Nanobody design against a Lachnospiraceae HTH domain-containing protein

The target is an HTH domain-containing protein from Lachnospiraceae: MKGKKYFRVLYMYDQMKAGKVVVTTDAINMFDVDRRTIQRDLNEIRCYLADRKVLDGTVTDMVVYDKSKGGYILKEVA

The starting nanobody, numbered sequentially along its chain: QVQLQESGGGLVQAGGSLRLSCAASGNIYIIFYSGWYRQAPGKEREFVAGISSRGYTRYADSVKGRFTISRDNAKNTVYLQMNSLKPEDTAVYYCAVGAATRRNPYTPYEYWGQGTQVTVSS

Predicted structure:
């Protein structure tokens, strides 16, 4: 079943916030969308975090791909 | 690889104006945010102004009403218009961007310029 964008974005953000790794192929299969759609969703999270970094100045997390874990995580950056 | 080139610094009398520019070059996929920071000798680097990819802005209290951040997306350039300059604004000004390259579109980094000196004389 194709997941709605707001659910995909919130779910993936919540997973990474809980310290879990978001693997693109798992997300493709879970939400029944293509790779480019998952990449756009992850960029929405990046844009949100960047907006928060500007708006309140205390957000230090960024969505990054971690090669050793094979997926996306939230990583604190200075 | 992203390179940032700051320009527009210099010596100006108190009450004067300067406009800083920061041009980002390289194989840029997306810039998520841009900002200006400054560091005076013997002090920690401090936030001055920031702008997000969606246009939200924030300013340090010490510069509100005097400084304006803006950007030109077509040129990948961010600007800082500095008006009513005070001697306390004397510092090296750095730009920073959070960006991803086309070679690594899934791994953004924070890139920093080399800095440009702003000196405000009384």
């Amino acid at each position: 079943m194709k997941g709605k964008k707001y659910f995909r974005v919130l779910y993936m953000y919540d997973q990474m916030k809980a310290g879990k790794v978001v693997v693109t192929t798992d997300a493709i299969n879970m939400f029944d969308v293509d790779r480019r759609t998952i990449q756009r969703d992850l960029n929405e999270i990046r844009c949100y975090l960047a907006d928060r970094k500007v708006l309140d100045g205390t957000v230090t997390d960024m969505v990054v791909y971690d090669k050793s874990k094979g997926g996306y995580i939230l990583k604190e950056v200075a | 690889q992203v390179q940032l080139q700051e320009s527009g610094g210099g010596l100006v009398q108190a009450g004067g104006s300067l406009r800083l520019s920061c041009a980002a070059s390289g194989n840029i996929y997306i810039i998520f945010y841009s900002g200006w920071y400054r560091q005076a000798p013997g002090k920690e680097r401090e936030f001055v102004a920031g702008i997000s990819s969606r246009g939200y802005t924030r300013y340090a209290d010490s510069v509100k009403g005097r400084f304006t951040i803006s950007r030109d997306n077509a040129k990948n350039t961010v600007y800082l218009q500095m008006n009513s300059l005070k001697p306390e604004d004397t510092a090296v000004y750095y730009c920073a961007v959070g960006a991803a390259t086309r070679r690594n579109p899934y791994t953004p980094y924070e890139y920093w310029g080399q800095g440009t000196q702003v000196t405000v004389s009384s």

None of these binders has been made or tested, and every structure and binding effect is a prediction.

The first candidate combines Y33R, R58K and Y106W. In the starting baseline, Y33 in CDR1 rests on target A50 and K53, R58 in CDR2 hydrogen-bonds to the target's V54 backbone, and Y106 in CDR3 meets target Q39, Y72 and R46. With these edits, the binder likely ranks below the baseline. It has no reliable modelled pose, so no single edit can be blamed, and all are dropped.

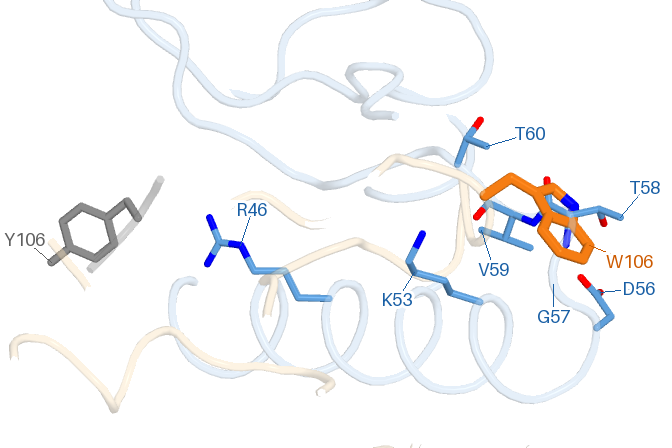
Y106W, with the variant laid onto the earlier pose near target R46, K53 and D56, showing the old side chain in gray, the new in orange and target residues in blue. Only one of the repeated predictions is pictured each time, with dashes for its possible hydrogen bonds; the description keeps to bonds found in a majority of the models.

The next candidate carries Y29G, Y56L and Y106T. Y29 in CDR1 grazes target N43, Y56 in CDR2 lies against target D51 and L55, and Y106 makes the contacts above. Adding these edits should leave binding about the same. G29 makes no lasting contact, L56 keeps both partners, and T106 loses target Q39 but pairs backbone to backbone with target Y65. Gains and losses may cancel, and none of the edits is kept.

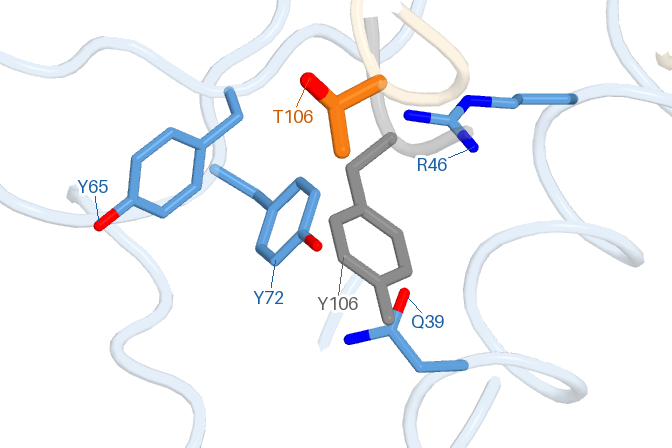
Y106T with target Q39, R46, Y65 and Y72.

Y109G removes a CDR3 ring that has no steady contact with the target. The edit has a neutral predicted influence on binding. Glycine makes no contact either, which suggests the ring contributes little. Y109 stays.

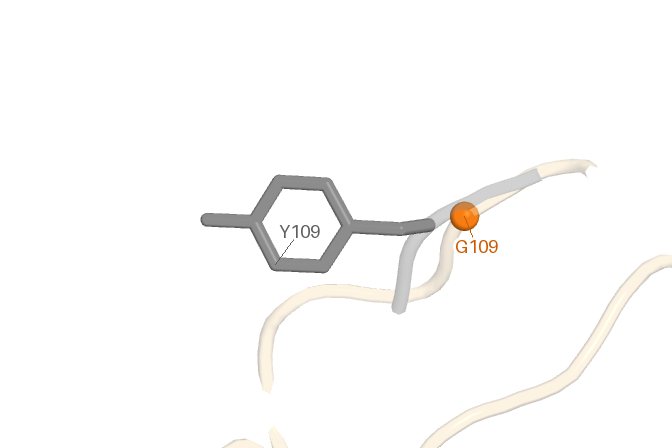
Y109G, with no target residue close enough to draw.

Y106D replaces the ring that lies on target Q39 and Y72, at a position whose backbone hydrogen-bonds to target R46. The predicted effect is strongly favorable. D106 keeps that bond and adds a salt bridge to R46, a hydrogen bond to Y72, and both packing and backbone pairing with target Y65. These added polar contacts plausibly supply the gain in this setting, though their shares are unclear. This candidate becomes the baseline.

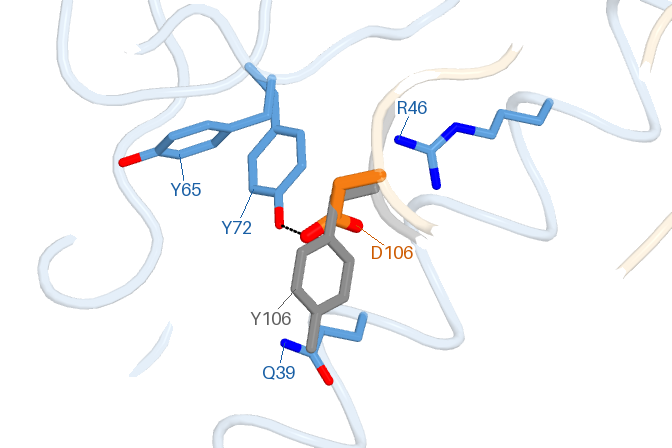
Y106D with target Q39, R46, Y65 and Y72.

E110Y changes a CDR3 glutamate that only brushes target K53 and V77. Against the baseline, the computed outcome is strongly negative for binding. Y110 settles on target M62 and V77, but D106 loses its salt bridge and its pairing with target Y65, while the binder's Y33 shifts from target A50 to V54. The ring seems to gain its contacts at the expense of the surrounding fit. The edit is dropped.

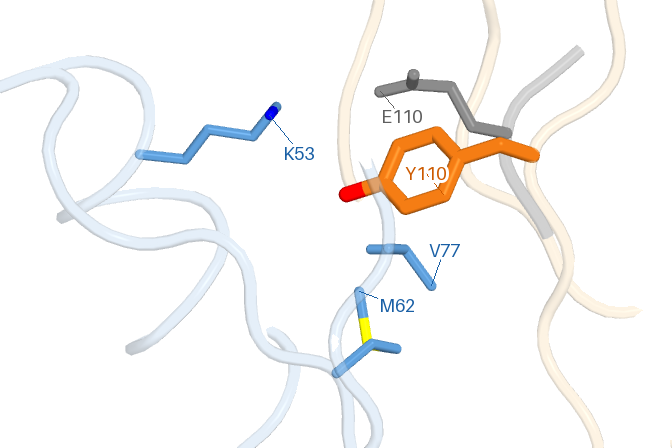
E110Y with target K53, M62 and V77.

Y56E puts an acid in place of the ring lying on target D51 and L55. The resulting complex is likely much looser than the baseline's. E56 retains only L55. A carboxylate is probably repelled by D51 and is a poor partner for a leucine, so Y56 stays.

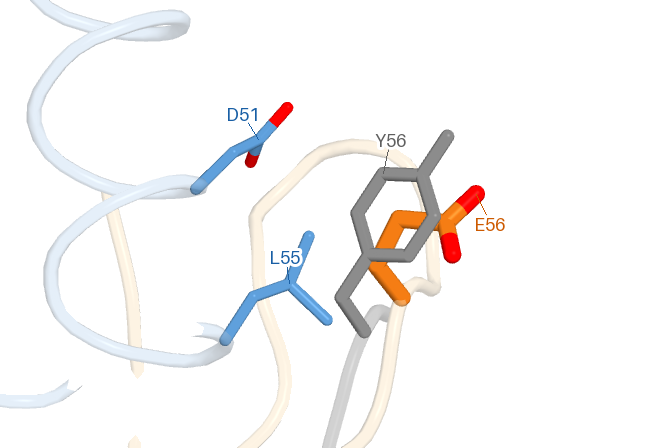
Y56E with target D51 and L55.

The following candidate combines S52T, G98L and A100L. S52 in CDR2 hydrogen-bonds to target D51 and touches V54; in CDR3, G98 grazes target M62 and A100 has no steady partner. With these edits, the binder likely ranks above the baseline. T52 keeps the hydrogen bond and also reaches target A50, while the leucines make only glancing contacts. The binder's T107 now packs on target V64 and bonds to the Y65 backbone, although D106 loses its salt bridge. Better packing may explain the gain, but no edit can be credited alone. All three enter the baseline.

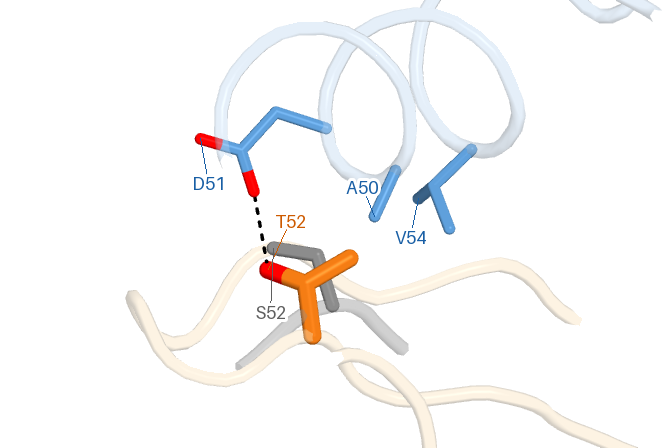
S52T with target A50, D51 and V54.

E110Y is tried on this baseline, where E110 has no steady target contact. Adding it should make binding tighter. The ring now lies on target V77 and A78 instead of M62 and V77, and no other contact is lost. The preceding edits apparently let it reach this nonpolar patch without disturbing its neighbors, so an edit that fails in one background can help in another. Y110 is kept.

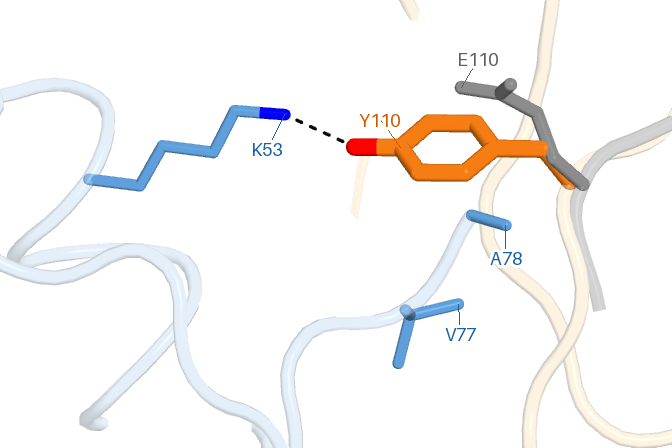
E110Y with target K53, V77 and A78.

Y56F removes the hydroxyl from the ring against target D51 and L55. Its influence on binding is predicted to be neutral. F56 holds both contacts. Together with the leucine and glutamate results, this suggests that nonpolar bulk matters here and the hydroxyl does not. The baseline is unchanged.

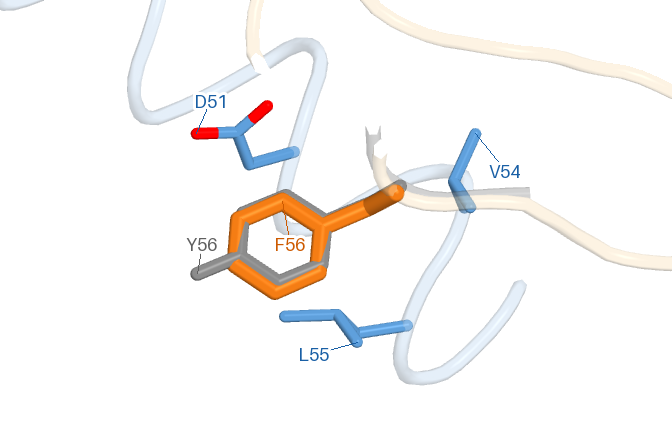
Y56F with target D51, V54 and L55.

I30R alters a CDR1 residue that rests on target N43. The prediction shows essentially no effect. R30 only skims target N43 and C47, so the original contact is probably worth little. I30 stays.

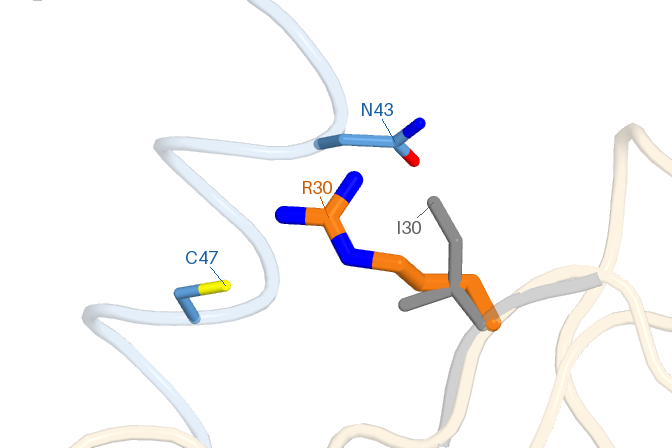
I30R with target N43 and C47.

N104S shortens a CDR3 residue with no lasting hold on the target. The computed outcome is flat for binding. Serine finds no partner either, as expected for a position away from the interface, and the edit is not kept.

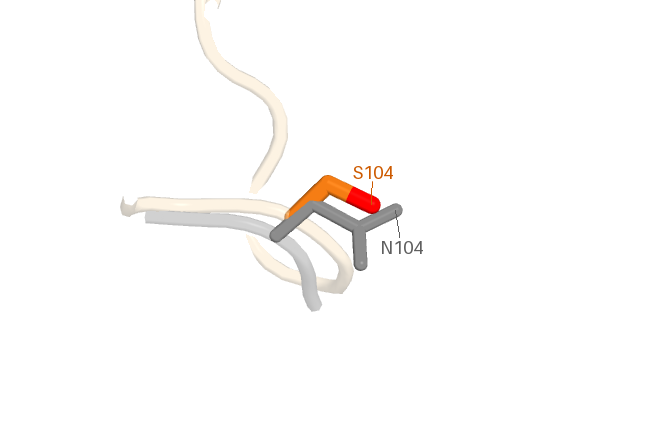
N104S, with no target residue near enough to draw.

T52R replaces the threonine that sits against target A50, D51 and V54 and hydrogen-bonds to D51. The complex is likely much looser than with the baseline. R52 forms a salt bridge with D51 and reaches target C47, but the binder's R54 loses its bridge to target E44 and its packing on D51, and I30 leaves target N43. The long side chain probably crowds a site that R54 already serves. T52 stays.

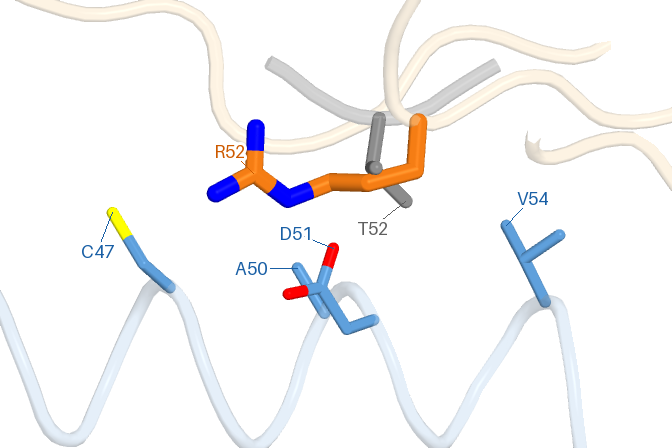
T52R with target C47, A50, D51 and V54.

D106T changes the aspartate that hydrogen-bonds to target Y72 and, through its backbone, to target R46 and Y65. With it, the binder likely ranks alongside the baseline. T106 loses Y72 but keeps both backbone bonds. With the salt bridge already gone in this background, the side chain seems to matter little. D106 is retained.

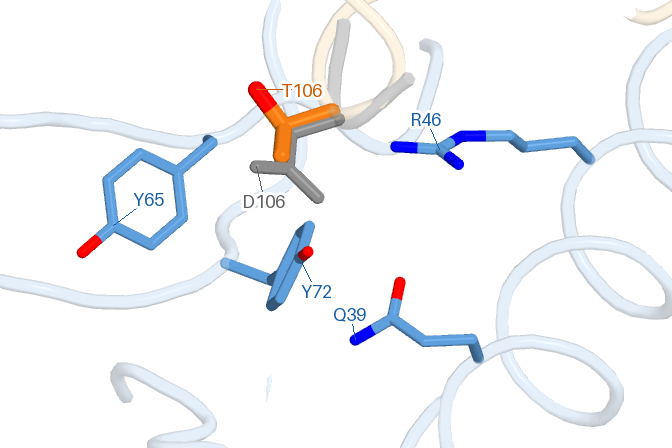
D106T with target Q39, R46, Y65 and Y72.

Another candidate combines F32Y, Y33L and R54M. F32 in CDR1 lies on target N43, R46 and C47, Y33 on target V54, and R54 in CDR2 forms salt bridges with target E44 and D51. Adding these edits should weaken binding. Y32 gains a hydrogen bond to N43, L33 moves to target K53, M54 merely packs on D51, and T52 loses target A50. The missing salt bridges are a plausible cause, but the edits are not separated, and all are dropped.

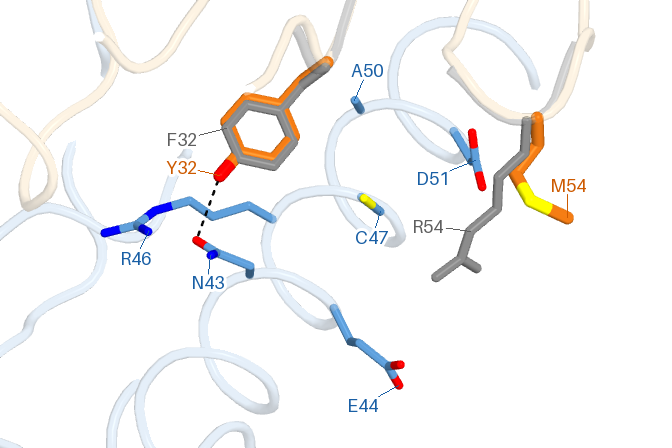
F32Y and R54M with target N43, E44, R46, C47, A50 and D51.

Y33T, on its own, shrinks the side chain resting on target V54. The edit is predicted to disfavor binding. T33 hardly reaches target A50 and V54, and T52 again loses A50, as in the candidate containing Y33L. The ring probably both covers the helix and supports its neighbor's packing, so it stays.

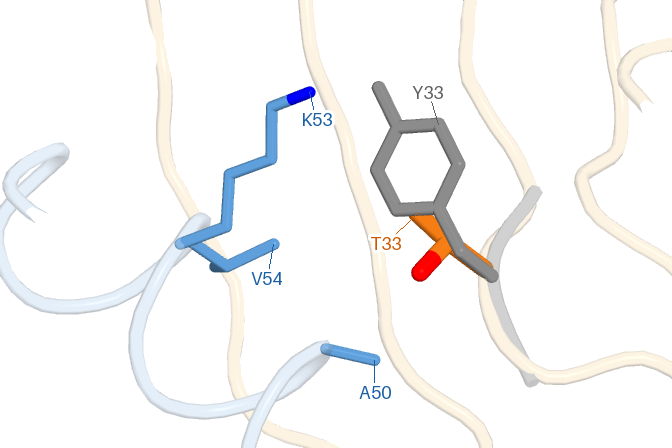
Y33T with target A50, K53 and V54.

F32N swaps the ring on target N43, R46 and C47 for a small amide. The predicted effect is unfavorable. N32 only brushes target R46, C47 and A50, and the binder's P108 loses R46, although L100 gains it. Asparagine is likely too small and polar to cover this stretch of helix. F32 stays.

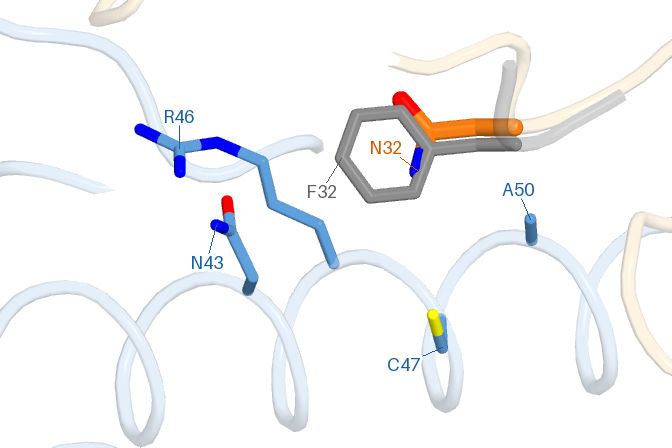
F32N with target N43, R46, C47 and A50.

T57V replaces a hydroxyl with a methyl on a CDR2 residue that grazes target V54. The computed outcome is flat. Valine has a similar shape and makes the same faint contact, so polarity seems unimportant here. The edit is not kept.

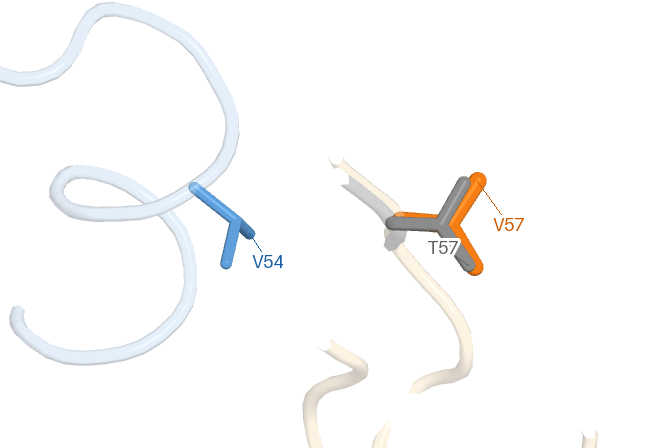
T57V with target V54.

D106R reverses the charge at the position that contacts target R46, Y65 and Y72. The complex is likely about as tight as the baseline's. R106 keeps the backbone bond to R46 and packs on both tyrosines, but no longer hydrogen-bonds to either. The contacts do not fully explain this tolerance, though it suggests that the acid is dispensable in this background. D106 stays.

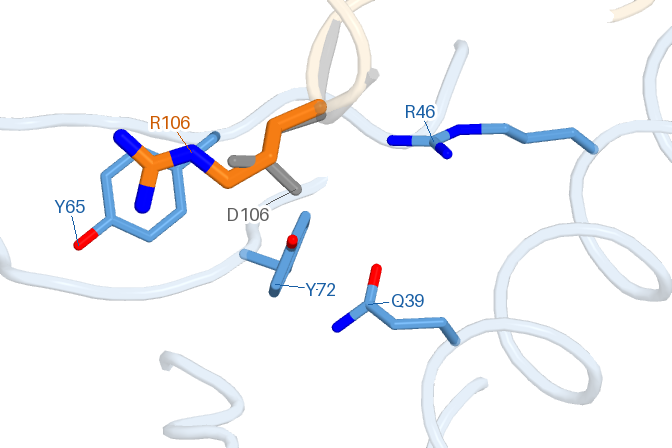
D106R with target Q39, R46, Y65 and Y72.

The best design carries S52T, G98L, A100L, Y106D and E110Y. It is predicted to bind far better than the start, with a confidently modelled interface.

Its sequence is: QVQLQESGGGLVQAGGSLRLSCAASGNIYIIFYSGWYRQAPGKEREFVAGITSRGYTRYADSVKGRFTISRDNAKNTVYLQMNSLKPEDTAVYYCAVLALTRRNPDTPYYYWGQGTQVTVSS

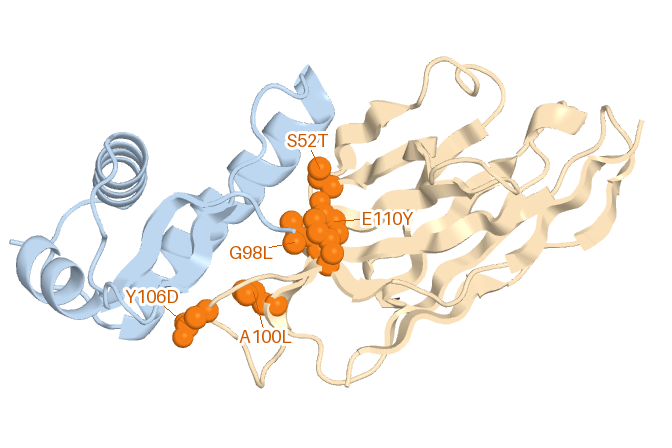
The whole final complex, with the target in pale blue, the binder in pale orange and the side chains that differ from the start as orange spheres.

Along the target's helical surface from N43 to L55, the predictions favor rings at binder positions 32 and 33, a small hydroxyl-bearing residue at 52 to bond with target D51, and an uncharged, bulky side chain at 56 against target L55. The binder's R54 bridges target E44 and D51, and R58 holds the target's V54 backbone. Both look worth keeping, though neither is tested alone.

In CDR3, the predictions favor a loop that bonds to target R46 and the Y65 backbone through positions 106 and 107, with P108 on target R46 and M62. Aspartate at 106 gives a large predicted gain over tyrosine at first, but threonine and arginine do about as well as aspartate in the final background. Tyrosine at 110 is favored on target V77 and A78, though only once the edits at 52, 98 and 100 are present. Binder positions 30, 57, 104 and 109 tolerate the changes tried. The predictions argue against an acid at 56, a long arginine at 52, small polar residues at 32 or 33, and new contacts that displace existing ones.